A methionine sits among the hydrophobic side chains on one helix of Alba, an archaeal DNA/RNA-binding protein, and our antibody Fv starts out modelled against it. Every structure and binding effect described here is computed rather than measured.

The target sequence is: MAEVVESKEDENKKSGLQTIYVGTKPLIRYVMAAIALYLNERPNKLKIAARGRAISRAVDVAEVLRTLYLKGILDVEDVKIHTDRIEDKKSPGKTDRVSSMEILLRKKEEVLQRKQS

The starting Fv is: VH: EVQLQESGPSLVKPSQTLSLTCSVTGDEISGGIWSWIRKFPGNKLEYMGYIFNHGPTYYHPSLKSRISITRDTSKNQHYLQLSSVTTEDTATYYCANLVLMYWGEGTLVTVSA VL: DIVLTQSPATLSVTPGDSVSLSCRASQSRTIFLHWYQQKSHESPRLLIKYTNILESGIPSRFSGSGSGTDFTLSINSVETEDFGMYFCQQFNEDHSTFGGGTKLEIK

Co-folded model of the target and the binder:
Amino acid sequence: MAEVVESKEDENKKSGLQTIYVGTKPLIRYVMAAIALYLNERPNKLKIAARGRAISRAVDVAEVLRTLYLKGILDVEDVKIHTDRIEDKKSPGKTDRVSSMEILLRKKEEVLQRKQS
Amino acid sequence: EVQLQESGPSLVKPSQTLSLTCSVTGDEISGGIWSWIRKFPGNKLEYMGYIFNHGPTYYHPSLKSRISITRDTSKNQHYLQLSSVTTEDTATYYCANLVLMYWGEGTLVTVSA
Amino acid sequence: DIVLTQSPATLSVTPGDSVSLSCRASQSRTIFLHWYQQKSHESPRLLIKYTNILESGIPSRFSGSGSGTDFTLSINSVETEDFGMYFCQQFNEDHSTFGGGTKLEIK
């Protein structure tokens, strides 16, 4: 039995889902952004997304958060892979295919209950 | 049990390269992310850098031109190299896992003519 | 660089006392602040992360607080095993630095 929720875009906004898009900046910049977002907004879920060569860095970001900076707070819930189409800079009107990945982090159950203050 | 142990020379001459080895027992280096920290006389700590499983490194900006952190997964070891040392590099050097919950015992390195 | 100033440099107490250790940052920019304990001849141990989050396995007598430039580590009812050095560390997107430490010693 599956419980179907509203549209994905509306659900993400209402649930506080935030995405860190990993690109070419140093690893630590994405890690710090994720930590700041967590501390300021306390979302239940956080997504790390990347395309092409940035995928390896996105995995590193997720693992550093899970094992060090937000250890005991977030865990990896899901990993999704896709093929995206992007505009070819050399051939206007044509698209290139690129691999993409989304890593979903979720707040651990004991943190959600928050027994201490 | 996970243990980290630093090894290398305790005395290095100015202008030479300081080379240290961190040996990890009870865990696989290929699954880890490893850091180097040093403690100067007077108890000042400096976070030097780390190396990721897939090769990415972070180096403290003040050390970027002189530091190299590398690893050998087949030996469960990672390495620190610091070039062009001066007496100001005299410190106790620690290796640690990324979470900083497990630190090596530390090794004192003296830079002296 | 952000300078962290820890005070007092030394704090002499009797087991059972409750104490507070101060760490002050030279700038009020966003930083992430952590606290470490280092006992004699041991390596440092993480106690508190992100100002006030207790690390797993650390006794609940330890707590952290603060904001802006002023941060505090509190130990409620000091035990004999708590004597040693305490360091604060900040981490921001540009760099990381440690404070000079506070020595907690038996009176």

Numbering runs sequentially along each chain, not by an antibody scheme. Antibody residues are marked heavy-chain or light-chain, and the rest are Alba's. Each variant is built on the parent sequence, the best design so far.

We begin with light-chain F32Y, K49W and F91K. The CDR-L1 phenylalanine covers Alba's M32, I35, A36 and L39, the framework lysine grazes K71, and the CDR-L3 phenylalanine meets I28, M32 and Y69. This variant is expected to show weaker binding than the parent sequence. It cannot be placed reliably, so the cause is unclear, though a lysine may sit poorly among those hydrophobic residues.

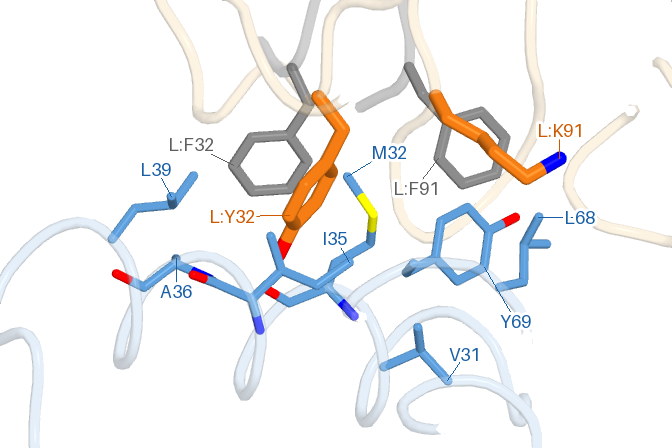
Light-chain F32Y and F91K on the earlier pose near Alba's M32, I35 and Y69, with old side chains gray, new ones orange and target residues blue. These views use one predicted model apiece and draw its polar contacts as dashes; the text goes by what most predictions agree on, which may be fewer bonds.

Next come heavy-chain F52L and P56R with light-chain E93S. The CDR-H2 phenylalanine rests on Alba's L27, D60 and V64, the proline has no lasting contact, and the glutamate lies along M32 and pairs with R29. Against the target, the variant is predicted to perform worse than the parent sequence. Its pose is uncertain. Serine cannot keep the salt bridge, but any of the edits could be responsible.

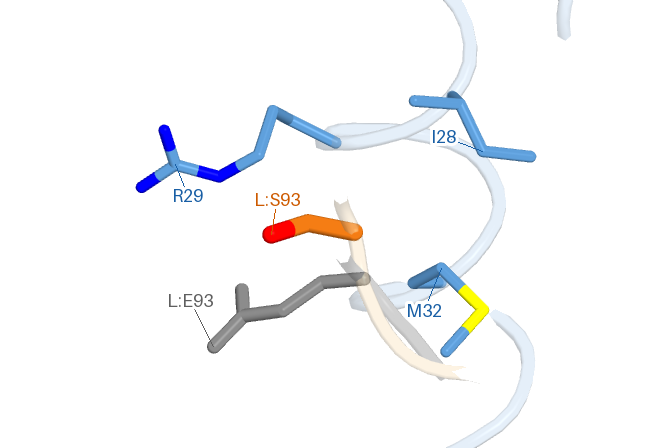
Light-chain E93S beside Alba's I28, R29 and M32.

Light-chain F32L, Y50F and F91Y change both phenylalanines around Alba's M32 and the CDR-L2 tyrosine, which touches I35, L39, Y69 and L70 and hydrogen-bonds to the Y69 backbone. Basically, these edits push predicted binding downward. No dependable pose emerges to show why such conservative changes add up badly.

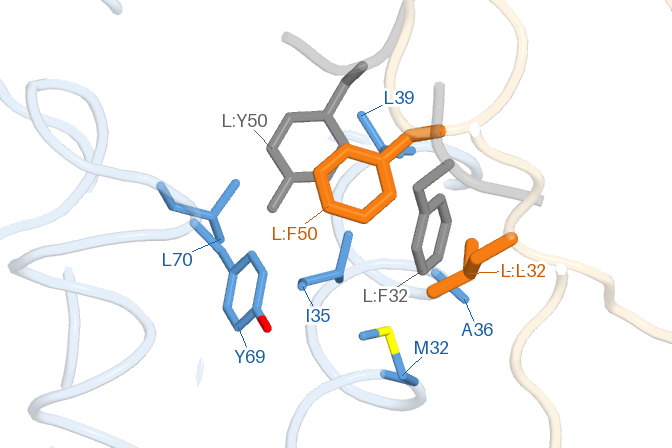
Light-chain Y50F and F32L near Alba's M32, I35, L39 and Y69.

Heavy-chain F52H comes with light-chain I53V and F91Y, replacing the ring on Alba's V64, an isoleucine brushing I73, and the ring on I28 and M32. The variant is predicted to bind more weakly than the parent sequence. Again the placement is unresolved. F91Y recurs here, so its hydroxyl may fit poorly, but it is never tested alone.

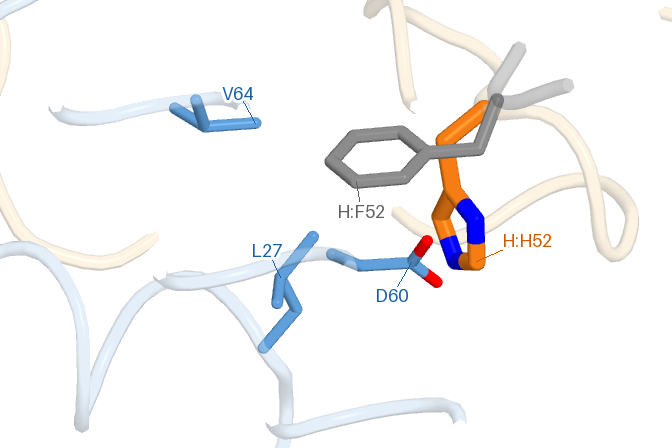
Heavy-chain F52H on the earlier pose, near Alba's L27, D60 and V64.

Heavy-chain F52Y and L100I with light-chain Y50L alter the ring beside Alba's D60, a CDR-H3 leucine with no regular contact, and the tyrosine bonded to the Y69 backbone. Against the target, this variant is computed to perform on par with the parent sequence. The new tyrosine trades V64 for a hydrogen bond to D60. The new leucine keeps I35, L39 and Y69 but loses L70 and the backbone bond, so gains and losses may cancel.

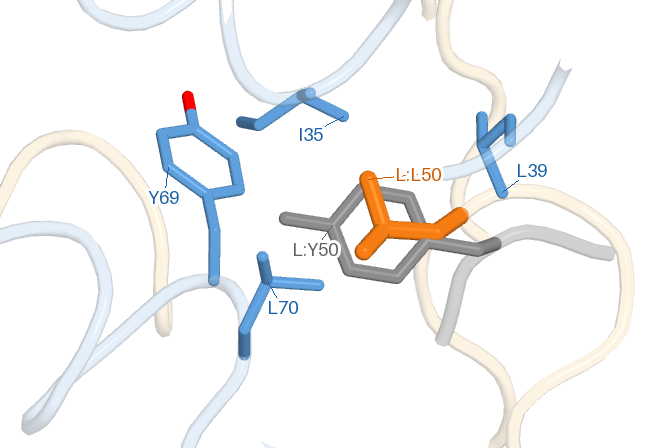
Light-chain Y50L with Alba's I35, L39, Y69 and L70.

Now take heavy-chain H54R and V99P with light-chain F91E. The histidine skims Alba's S56 and D60, the CDR-H3 valine touches L68, and the phenylalanine spans I28, M32 and Y69. Basically, the combination pushes predicted binding upward, and it becomes the parent sequence. The proline reaches both L68 and Y69, the glutamate keeps only M32, and the arginine finds no stable partner. Proline may stiffen the loop usefully, though the credit cannot be divided.

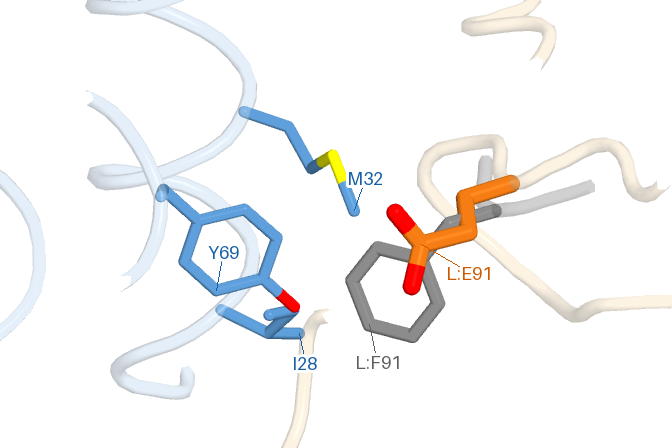
Light-chain F91E beside Alba's I28, M32 and Y69.

Light-chain F32L, on its own, replaces the ring lying across Alba's M32, I35, A36 and L39. It is expected to show binding on par with the parent sequence, which stays. Leucine holds M32 and I35 but gives up the others, and light-chain Y50 loses L70. Hydrophobic cover of M32 and I35 seems sufficient here, even without a ring.

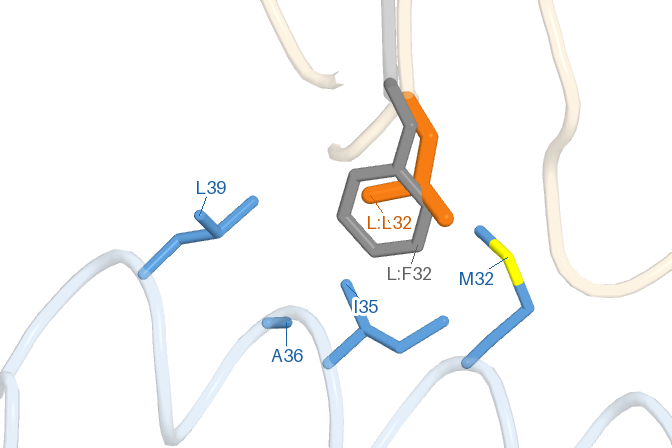
Light-chain F32L against Alba's M32, I35, A36 and L39.

Heavy-chain G32N joins light-chain E91A and E93L. The CDR-H1 glycine only just reaches Alba's L68, light-chain E91 touches M32, and light-chain E93 lies against R29 with a backbone hydrogen bond. Against the target, the variant is predicted to do worse than the parent sequence. Asparagine settles on L68, alanine loses M32, and leucine meets I28 and M32 instead of R29. The added packing may not repay the lost contacts or the glycine's backbone freedom.

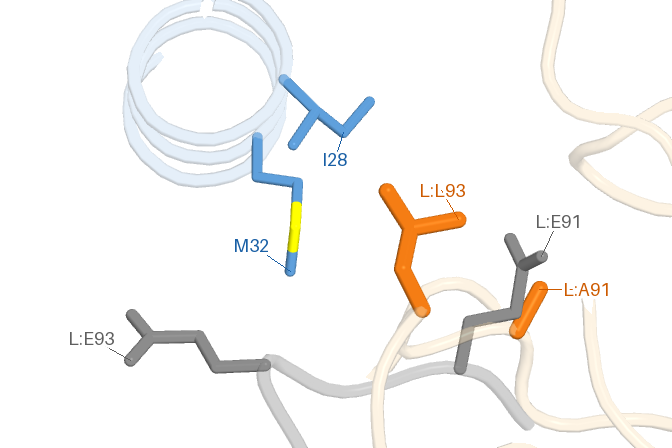
Light-chain E93L and E91A near Alba's I28 and M32, with the old binder laid onto the new pose.

Heavy-chain F52I with light-chain Y50V and I53M replaces the rings on Alba's V64 and I35, plus an isoleucine at the fringe of L39 and I73. Basically, this moves predicted binding nowhere. The pose shifts: isoleucine retains only L27, valine keeps I35 and L39, and methionine picks up L70. Light-chain F32 loses L39, while light-chain K49 takes over the bond to the Y69 backbone. Neighbours apparently compensate for the missing rings.

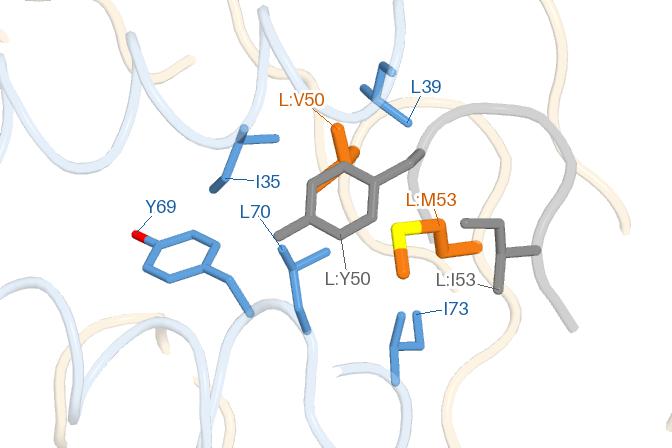
Light-chain Y50V and I53M near Alba's I35, L39, Y69 and L70.

Light-chain I31K changes a CDR-L1 residue with no persistent target contact. The variant is predicted to bind more strongly than the parent sequence, and it takes over that role. The lysine makes no steady contact either, but heavy-chain R54 now forms a salt bridge with Alba's D60, while light-chain Y50 lets go of Y69 and L70. The gain belongs to this edit, yet the mechanism looks indirect and the contacts do not establish it.

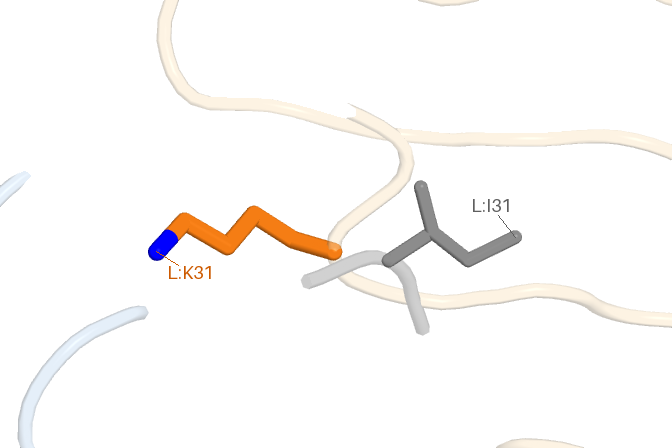
Light-chain I31K, with no target residue close enough to be drawn.

Heavy-chain E28S with light-chain I53M and E91M replaces a glutamate paired with Alba's K71, an isoleucine grazing L39 and R42, and the glutamate on M32. Against the target, the computed performance is worse than the parent sequence's. The methionines reach L39 and the I28–M32 pair respectively, and heavy-chain I33 gains Y69, but serine contacts nothing steadily. Losing the salt bridge may outweigh the extra packing.

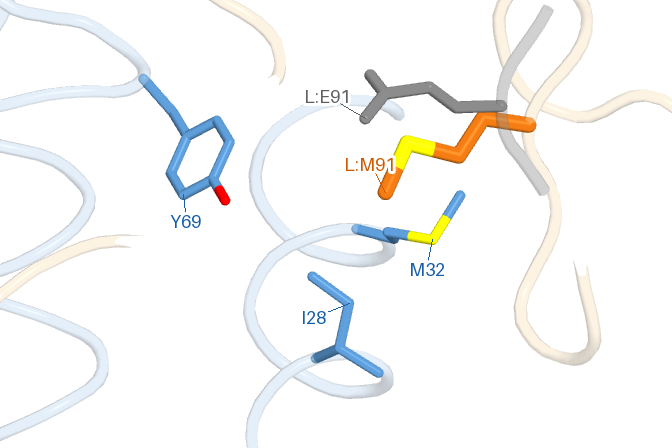
Light-chain E91M beside Alba's I28, M32 and Y69.

Heavy-chain P99L with light-chain F32W and Y50W changes the proline on Alba's L68 and Y69 and both rings flanking I35 and L39. Basically, these edits push predicted binding sharply downward. No trustworthy pose remains. The tryptophans might crowd the same helix, and the proline's constraint is gone too.

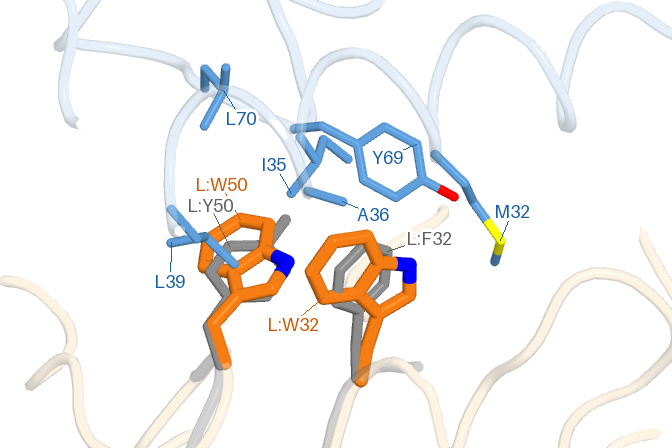
Light-chain F32W and Y50W on the earlier pose, near Alba's M32, I35, L39 and Y69.

Heavy-chain I33V, F52Y and P99Y alter the residues covering Alba's V64 and L68, along with L27, D60 and Y69. The variant is expected to show weaker binding than the parent sequence. The tyrosines keep L27 and D60, and L68 and Y69, respectively, but valine merely brushes L27. Neither valine nor tyrosine holds V64, and heavy-chain R54 loses its packing against D60, so a looser fit is plausible.

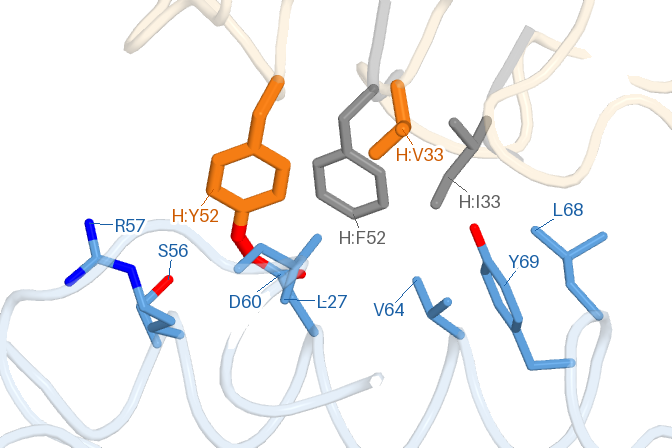
Heavy-chain F52Y and I33V near Alba's L27, D60, V64 and L68.

Heavy-chain P99I with light-chain F32L and N92A replaces the proline on Alba's L68 and Y69, the ring over M32, and an asparagine grazing M32. Against the target, the variant is predicted to perform far worse than the parent sequence. Its placement is unreliable. Since F32L alone was neutral in an earlier parent, suspicion falls more on the lost proline or asparagine.

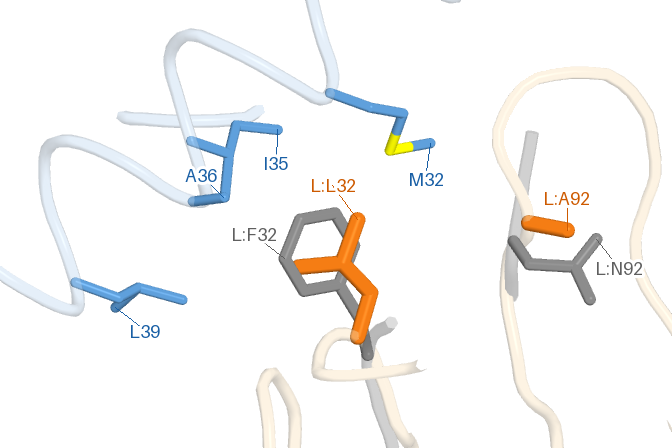
Light-chain F32L and N92A near Alba's M32, I35, A36 and L39.

Heavy-chain F52D with light-chain T30D and E93A changes the ring on Alba's L27, D60 and V64, a threonine with no settled contact, and the glutamate against R29. Basically, the set pushes predicted binding far upward and becomes the parent sequence. The pose shifts, leaving heavy-chain D52 just touching L27 and light-chain A93 skimming I28, R29 and M32. Light-chain D30 hydrogen-bonds to N40, and light-chain K31 takes L39 from light-chain F32. Heavy-chain N53 bonds to D60, and heavy-chain Y58 meets P26. The new seating probably satisfies the polar rim better, though no single edit can claim that.

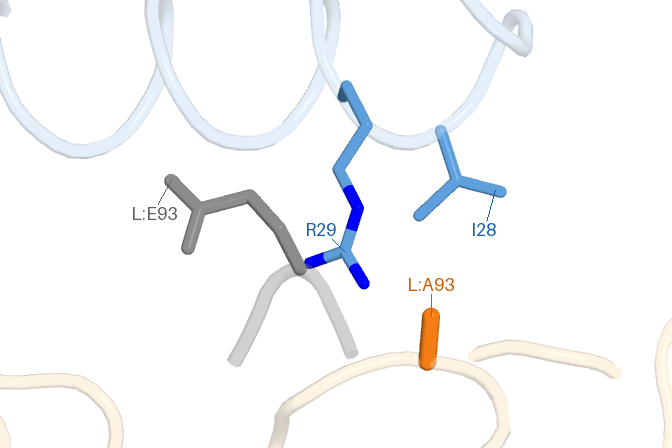
Light-chain E93A near Alba's I28 and R29, with the old binder laid onto the new pose.

That variant is the best overall, carrying heavy-chain F52D, H54R and V99P and light-chain T30D, I31K, F91E and E93A. Its predicted binding is far better than the start's, with moderate confidence in the interface.

Its sequence is: VH: EVQLQESGPSLVKPSQTLSLTCSVTGDEISGGIWSWIRKFPGNKLEYMGYIDNRGPTYYHPSLKSRISITRDTSKNQHYLQLSSVTTEDTATYYCANLPLMYWGEGTLVTVSA VL: DIVLTQSPATLSVTPGDSVSLSCRASQSRDKFLHWYQQKSHESPRLLIKYTNILESGIPSRFSGSGSGTDFTLSINSVETEDFGMYFCQQENADHSTFGGGTKLEIK

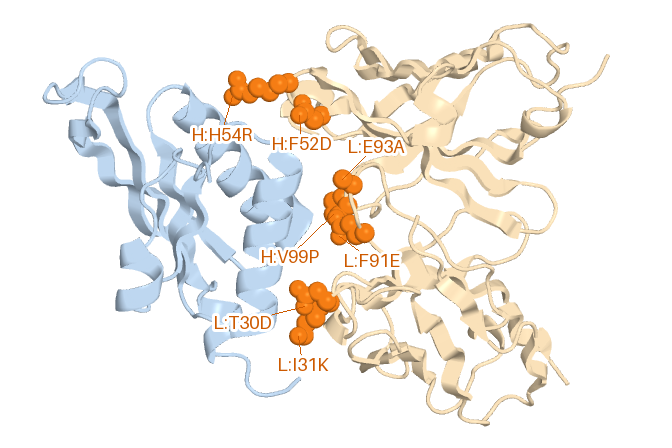
The whole final complex, with Alba pale blue, the Fv pale orange and side chains that differ from the start as orange spheres.

The predictions favor a hydrophobic centre with polar partners around it. Alba's M32, I35, A36 and L39 take moderate hydrophobic bulk from light-chain F32 and Y50, where smaller aliphatic residues can be tolerated. Alba's I28 is covered by heavy-chain I33, Y50 and L98, P26 by heavy-chain Y58, and Y69 by the compact heavy-chain P99.

At the rim, Alba's D60 and S56 suit hydrogen-bond donors and positive charge, supplied by heavy-chain N53 and R54. Alba's R29 takes an acceptor and an acid, light-chain N92 and D94, while N40 bonds with light-chain D30 and K31.

Although these edits were only tested in combination, the predictions discourage paired tryptophans at light-chain 32 and 50, replacing heavy-chain P99, and trading polar contacts for extra hydrophobic packing.